Student: The site is on an RNA-guided endonuclease of the InsQ/TnpB family, from Sutterellaceae. It mixes exposed nonpolar side chains with charged ones, mostly lysines and arginines. How can a 68-residue minibinder cover the greasy parts while accommodating the charges?

The target is: MIRHKSFVFKLKPDGATRRSLAKACGCVRFVYNKGLDWNKEQREKDQTFRVNYPKLCALLPEWKREFPWLGECHSQVLQQGMKDLMTAMVNFFEGRSQFPRFHKKFKDEDSIRYPQGFKVDEARRQIYLPKIGWVGYRRSRFINGKLRSVTVMRKADGWYASVLT

The starting binder is: MKDVSKEELKEWLEFAMQQDKKFEGKLKVYKERLESGEITKEEYRENVKIALEEFMEIVLAAFPAVFD

Backbone model:
Amino acid sequence: MIRHKSFVFKLKPDGATRRSLAKACGCVRFVYNKGLDWNKEQREKDQTFRVNYPKLCALLPEWKREFPWLGECHSQVLQQGMKDLMTAMVNFFEGRSQFPRFHKKFKDEDSIRYPQGFKVDEARRQIYLPKIGWVGYRRSRFINGKLRSVTVMRKADGWYASVLT
Amino acid sequence: MKDVSKEELKEWLEFAMQQDKKFEGKLKVYKERLESGEITKEEYRENVKIALEEFMEIVLAAFPAVFD
Repeated sequence: MIRHKSFVFKLKPDGATRRSLAKACGCVRFVYNKGLDWNKEQREKDQTFRVNYPKLCALLPEWKREFPWLGECHSQVLQQGMKDLMTAMVNFFEGRSQFPRFHKKFKDEDSIRYPQGFKVDEARRQIYLPKIGWVGYRRSRFINGKLRSVTVMRKADGWYASVLT
Repeated sequence: MKDVSKEELKEWLEFAMQQDKKFEGKLKVYKERLESGEITKEEYRENVKIALEEFMEIVLAAFPAVFD
């Protein structure tokens, strides 16, 4: 049995870093909502249209061209957003959930997930996030195991990182 | 400014659609096994979850330059 552990830390971002994190969350929310809206538009044109993961992902290069500010967010974070949308769609098709809802700023908790490209410097108590930079964190314990991903979450009292091993 | 050619995106999409067909084929098999009683509803849900994640990982790992 493989056991995965997560280590959750409160981040200490400065003002510029908080703005960059908020922008990344906005980018993910944008592509998620745009993908959902795109699916609705396709079905209005063709009732037999069925969204699939390749078609959702193929939109990202086109959208980055149309909305260059999406390039400020690490591309793999945007891809994780598309994975989350596809998962929500499958859950709906399998009867486990209602049809996915648009994500709203300030009403839904924001998170971004880095599947790779991050770094952890435990000596300096910092986590590196691509296109964000190094961010300090409040150490509560040492991290063990191979680092698999980092999820950054906005909470009511600040920003948190969950490091999965 | 131009990170991905139309030809690269087309090649990736062709590969990804082949993977989608394989994924759909797996779902059909799992559904038949559920309806026949070979697997439980919980086993069905787990199989679908695993197959979806594997499919999405394969598609995203192929031609990484498409997304950068």

Tutor: All structures and binding outcomes here are predictions, not experimental results. Each trial swaps binder residues and is judged against the parent sequence, meaning the best design so far.

Student: What do L13Y, A16F and D20L do together?

Tutor: Predicted binding is much weaker. The original residues, all in helix 1, surround target P54, and the variant has no reliable placement. Larger side chains may crowd that proline, but no single swap can be blamed.

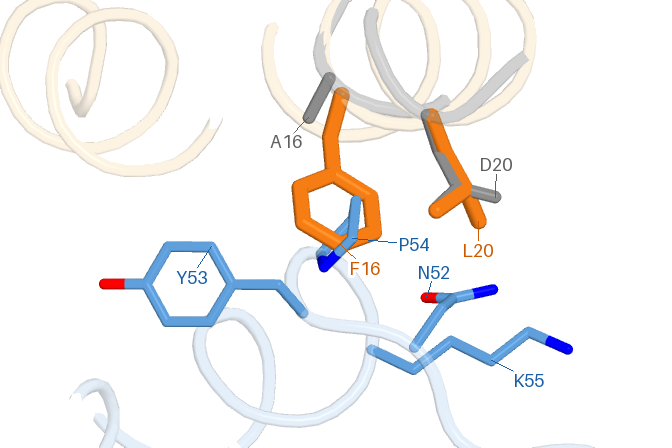
D20L and A16F overlaid on the parent pose near target N52, Y53, P54 and K55, with old side chains gray, new ones orange and target residues blue. Here and below, any dashes link polar atoms that lie close in one sampled model; some don't hold up in repeat predictions, and the text doesn't count them.

Student: What about E57R, F67V and D68E?

Tutor: That trial underperforms in silico. Position 57, in helix 2, loses its faint contact with target K83. In the tail, V67 grazes target H74 and Q76, while position 68 trades a hydrogen bond to target S75 for a salt bridge to target K131. Their separate effects are unresolved.

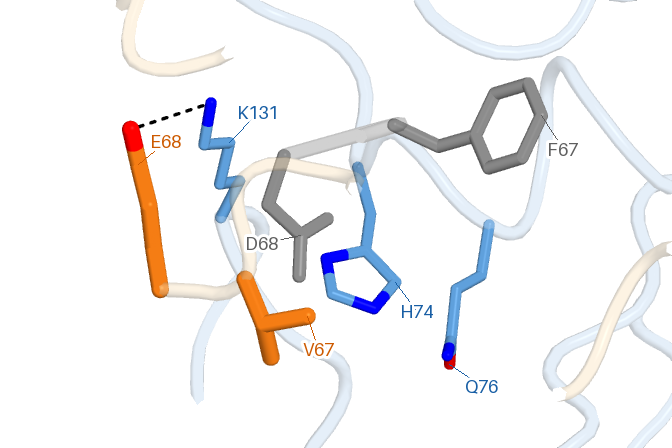
D68E and F67V near target H74, Q76 and K131, with the old binder overlaid on the new pose.

Student: And Y44F, in helix 2?

Tutor: It is far less likely to bind, by the model. Tyrosine hydrogen-bonds to target E94, whereas phenylalanine yields no dependable pose. Only the hydroxyl is removed, which suggests that this bond is an anchor.

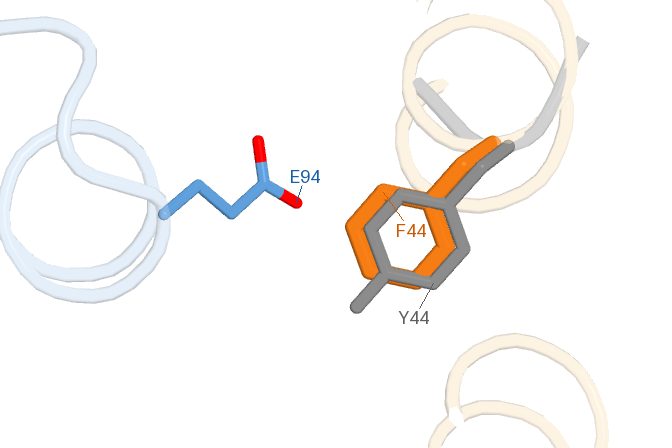
Y44F beside target E94.

Student: How does R45H fare next door?

Tutor: It is predicted to be advantageous and enters the parent sequence. Arginine puts a positive charge near target R96. Histidine instead hydrogen-bonds to that residue and also rests against target E94. Being mostly neutral, it probably relieves repulsion.

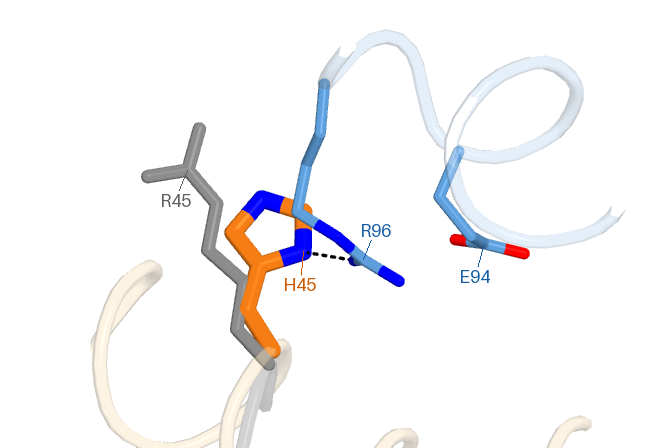
R45H with target E94 and R96.

Student: What happens with L60E, farther along helix 2?

Tutor: Predicted binding is weaker. Leucine lies against target Y53 and Q79, while glutamate hydrogen-bonds to target Q80 and pairs with target K83. In this parent, those polar links may not repay the lost packing and the cost of stripping water from a charge.

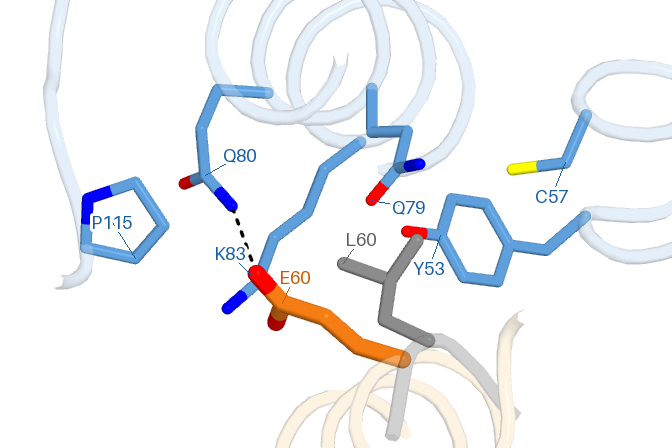
L60E among target Y53, Q79, Q80 and K83.

Student: And D20V, in helix 1?

Tutor: It is predicted to be severely damaging. Aspartate sits against target N52 and P54, and with valine the model finds no convincing arrangement. This spot may need a short polar side chain.

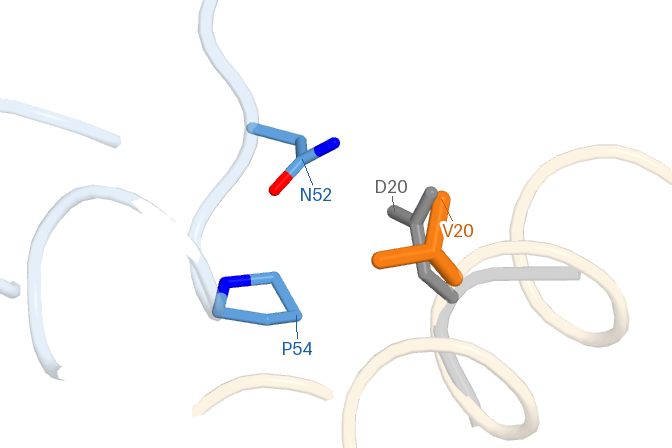
D20V overlaid on the parent pose by target N52 and P54.

Student: What does L52W do?

Tutor: It underperforms heavily in silico. Leucine in helix 2 meets target V90, a natural nonpolar pairing. Tryptophan leaves the pose uncertain, perhaps because its double ring cannot fit.

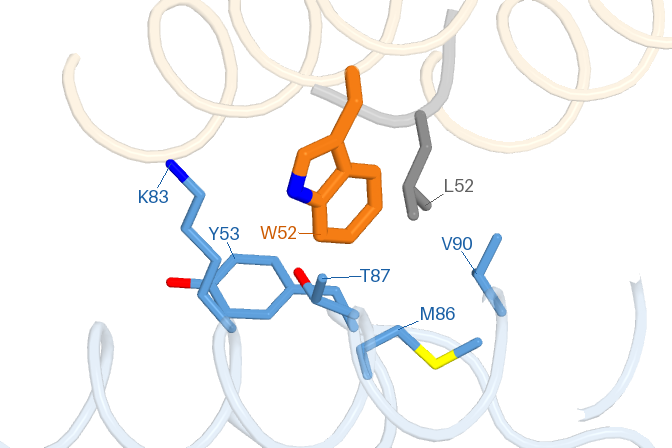
L52W near target Y53, K83, M86, T87 and V90.

Student: How about F55H, one turn along?

Tutor: It is more likely to bind, by the model, and is carried forward. Phenylalanine presses on target Y53 and P54, which histidine only brushes, while binder L52 gains contact with target T87. The smaller ring may let the helix settle differently, though the contacts do not clearly explain the gain.

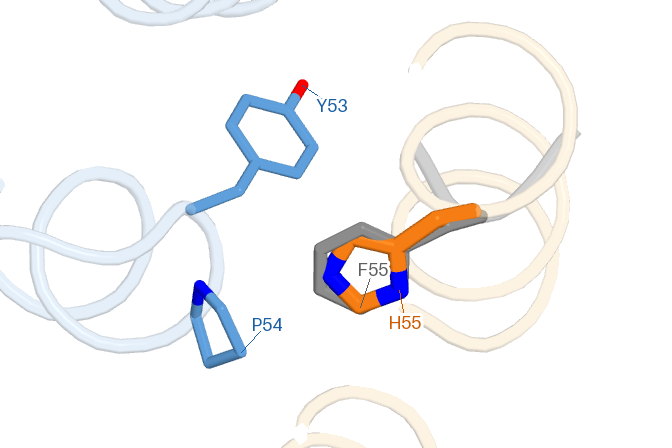
F55H beside target Y53 and P54.

Student: What comes of W12F, L27R and K31R, all in helix 1?

Tutor: Predicted binding is stronger, and all three join the parent sequence. Tryptophan spans target P54, C57 and A58, of which phenylalanine keeps C57. Positions 27 and 31, previously without lasting contacts, both form salt bridges to target E94, although R27 also approaches the positive target R50. The bridges plausibly help, but the gain belongs to the set.

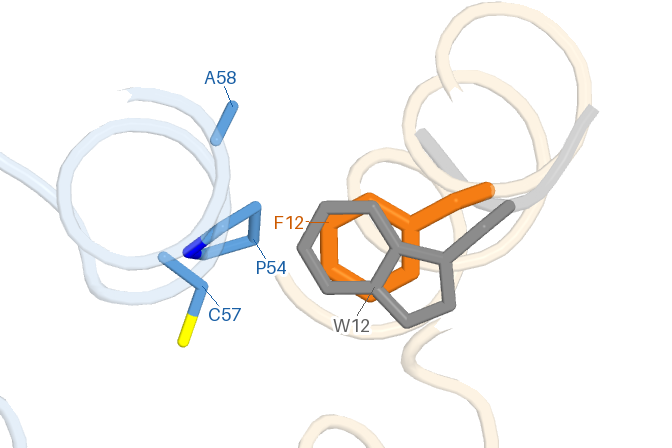
W12F with target P54, C57 and A58.

Student: What does L60E do in this parent?

Tutor: It is predicted to be tolerated, with essentially no change, so leucine stays. Leucine here touches target Q79, while glutamate hydrogen-bonds to target Y53 and Q80 and bridges to target K83. The trade may be more even now that leucine has less packing to lose.

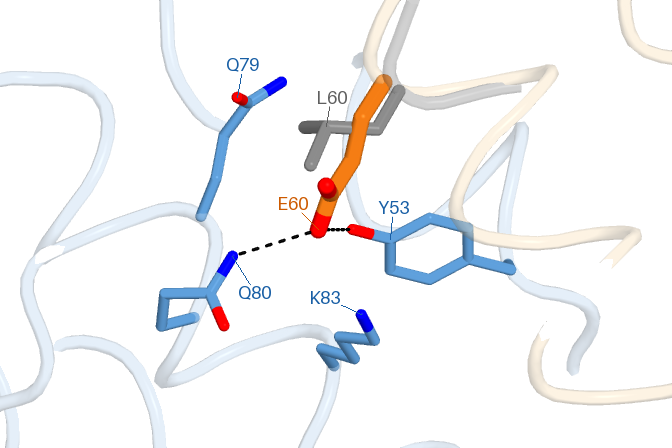
L60E with target Y53, Q79, Q80 and K83.

Student: And D20Y?

Tutor: Predicted binding is far weaker. Tyrosine still meets target N52 and P54, but distant contacts shift: binder F63 leaves target C57 and P61, binder F67 moves onto C57, and binder V48 leaves target E94. The bulky ring may displace the binder.

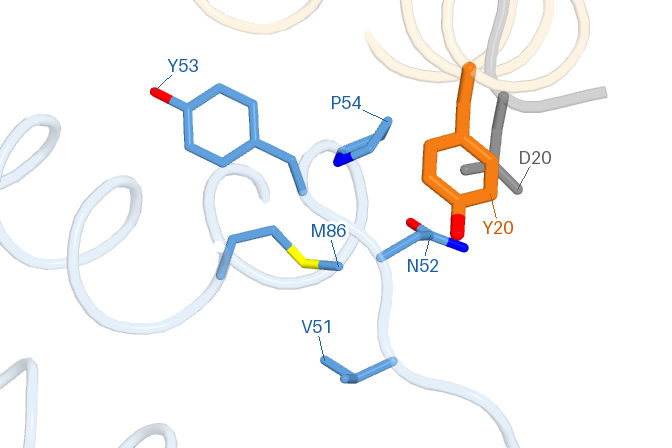
D20Y near target V51, N52, Y53, P54 and M86.

Student: What about M1Q, M17Y and H45Y?

Tutor: The combination is predicted to be highly damaging. At the binder's N-terminus, contact with target K64 fades, and position 17 loses its hold on target P54. Y45 still touches target R96 but lacks histidine's hydrogen bond and its contact with target E94. Any of these losses could contribute.

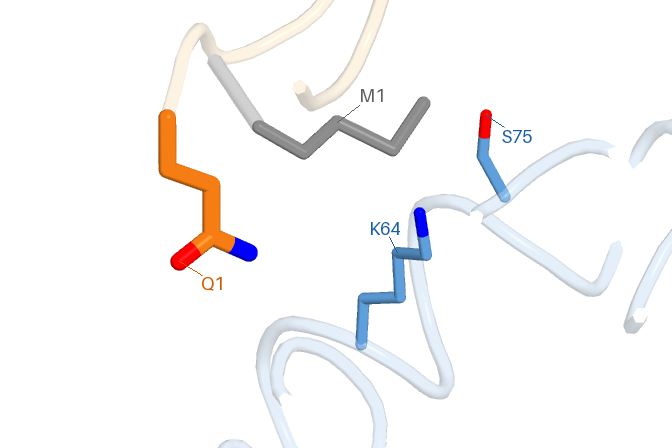
M1Q with target K64 and S75.

Student: And H45Y combined with D20E and R27M?

Tutor: That variant is less likely to bind, by the model. E20 keeps aspartate's contacts with target N52 and P54, but uncharged M27 cannot bridge to target E94, and Y45 again lacks the hydrogen bond to target R96. The missing polar links are plausible causes, though neither is isolated.

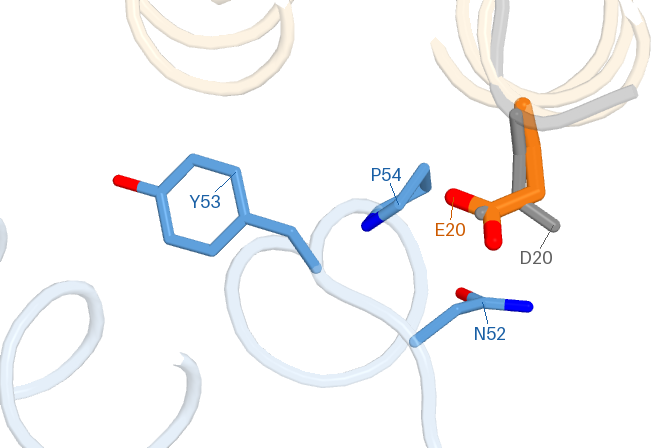
D20E beside target N52, Y53 and P54.

Student: What does L13G do?

Tutor: It underperforms by a wide margin in silico. Leucine covers target P54 and A58, glycine holds neither, and binder L9 loses target A58 too. Glycine probably leaves a gap and may also loosen helix 1.

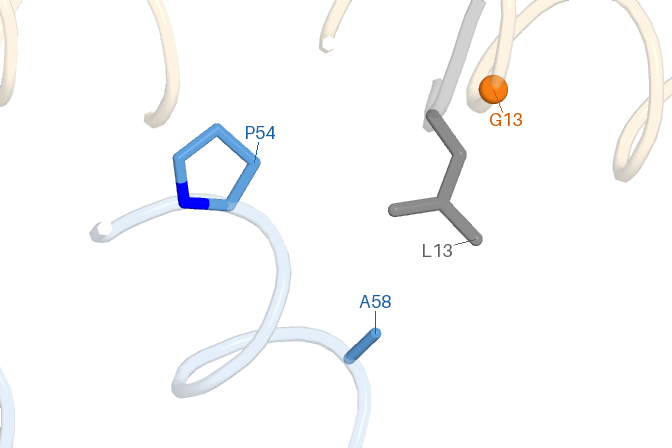
L13G by target P54 and A58.

Student: How does R31P fare?

Tutor: Predicted binding is weaker. The salt bridge to target E94 disappears, and proline makes no persistent contact. Lacking a backbone amide hydrogen, it may also disturb the helix.

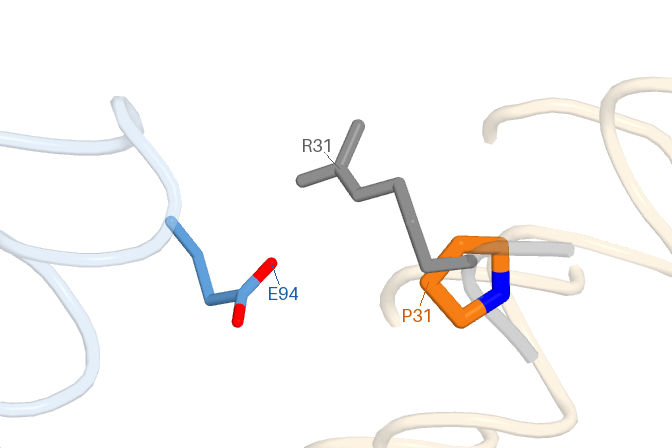
R31P near target E94.

Student: And R27E?

Tutor: It is much less likely to bind, by the model, with no trustworthy pose. Arginine pairs with target E94 despite the nearby target R50. Glutamate might suit R50, but it would be expected to repel E94, which seems to matter more.

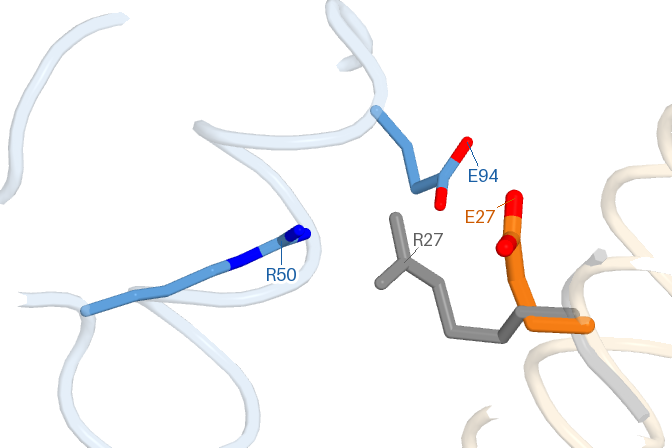
R27E overlaid on the parent pose near target R50 and E94.

Student: What about A16Y?

Tutor: It is predicted to be very damaging. Alanine's methyl group tucks against target P54, and with tyrosine the binder cannot be placed reliably. There appears to be little room here, which also fits the trial containing A16F.

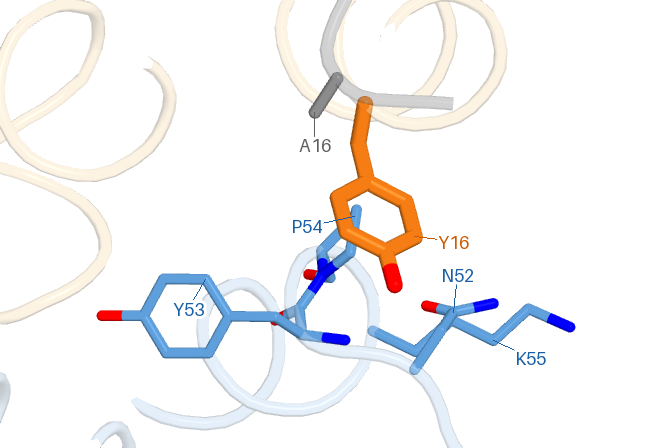
A16Y overlaid on the parent pose by target N52, Y53, P54 and K55.

Student: Which design is best overall?

Tutor: The one carrying W12F, L27R, K31R, R45H and F55H. It far outperforms the start in silico, and its interface is modelled with confidence.

Its sequence is: MKDVSKEELKEFLEFAMQQDKKFEGKRKVYRERLESGEITKEEYHENVKIALEEHMEIVLAAFPAVFD

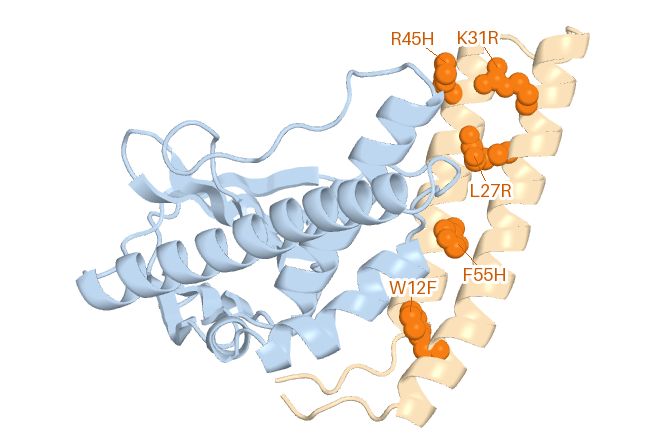
The final complex, with the target pale blue, the binder pale orange and side chains that differ from the start as orange spheres.

Student: So what does this target want from a binder?

Tutor: The predictions favor a close fit around target P54 and A58: nonpolar side chains at binder L13 and M17, a small one at A16 and a short polar one at D20. Around target E94, they favor hydrogen-bond donors and positive charge, supplied by binder Y44, R27 and R31. Beside target R96, histidine is preferred to arginine at binder position 45.

Between those regions, binder L52 covers target V90, and histidine is favored over phenylalanine at position 55. Binder M56, V59 and F63 add packing, and binder E53 and E57 pair with target K83, though no trial isolates those five.

The predictions argue against bulky rings at binder positions 16, 20 and 52, valine at 20, glycine at 13, proline at 31, negative charge at 27 and removing the hydroxyl at 44. Extra polar contacts are no guarantee either, since glutamate at 60 adds them without improving predicted binding.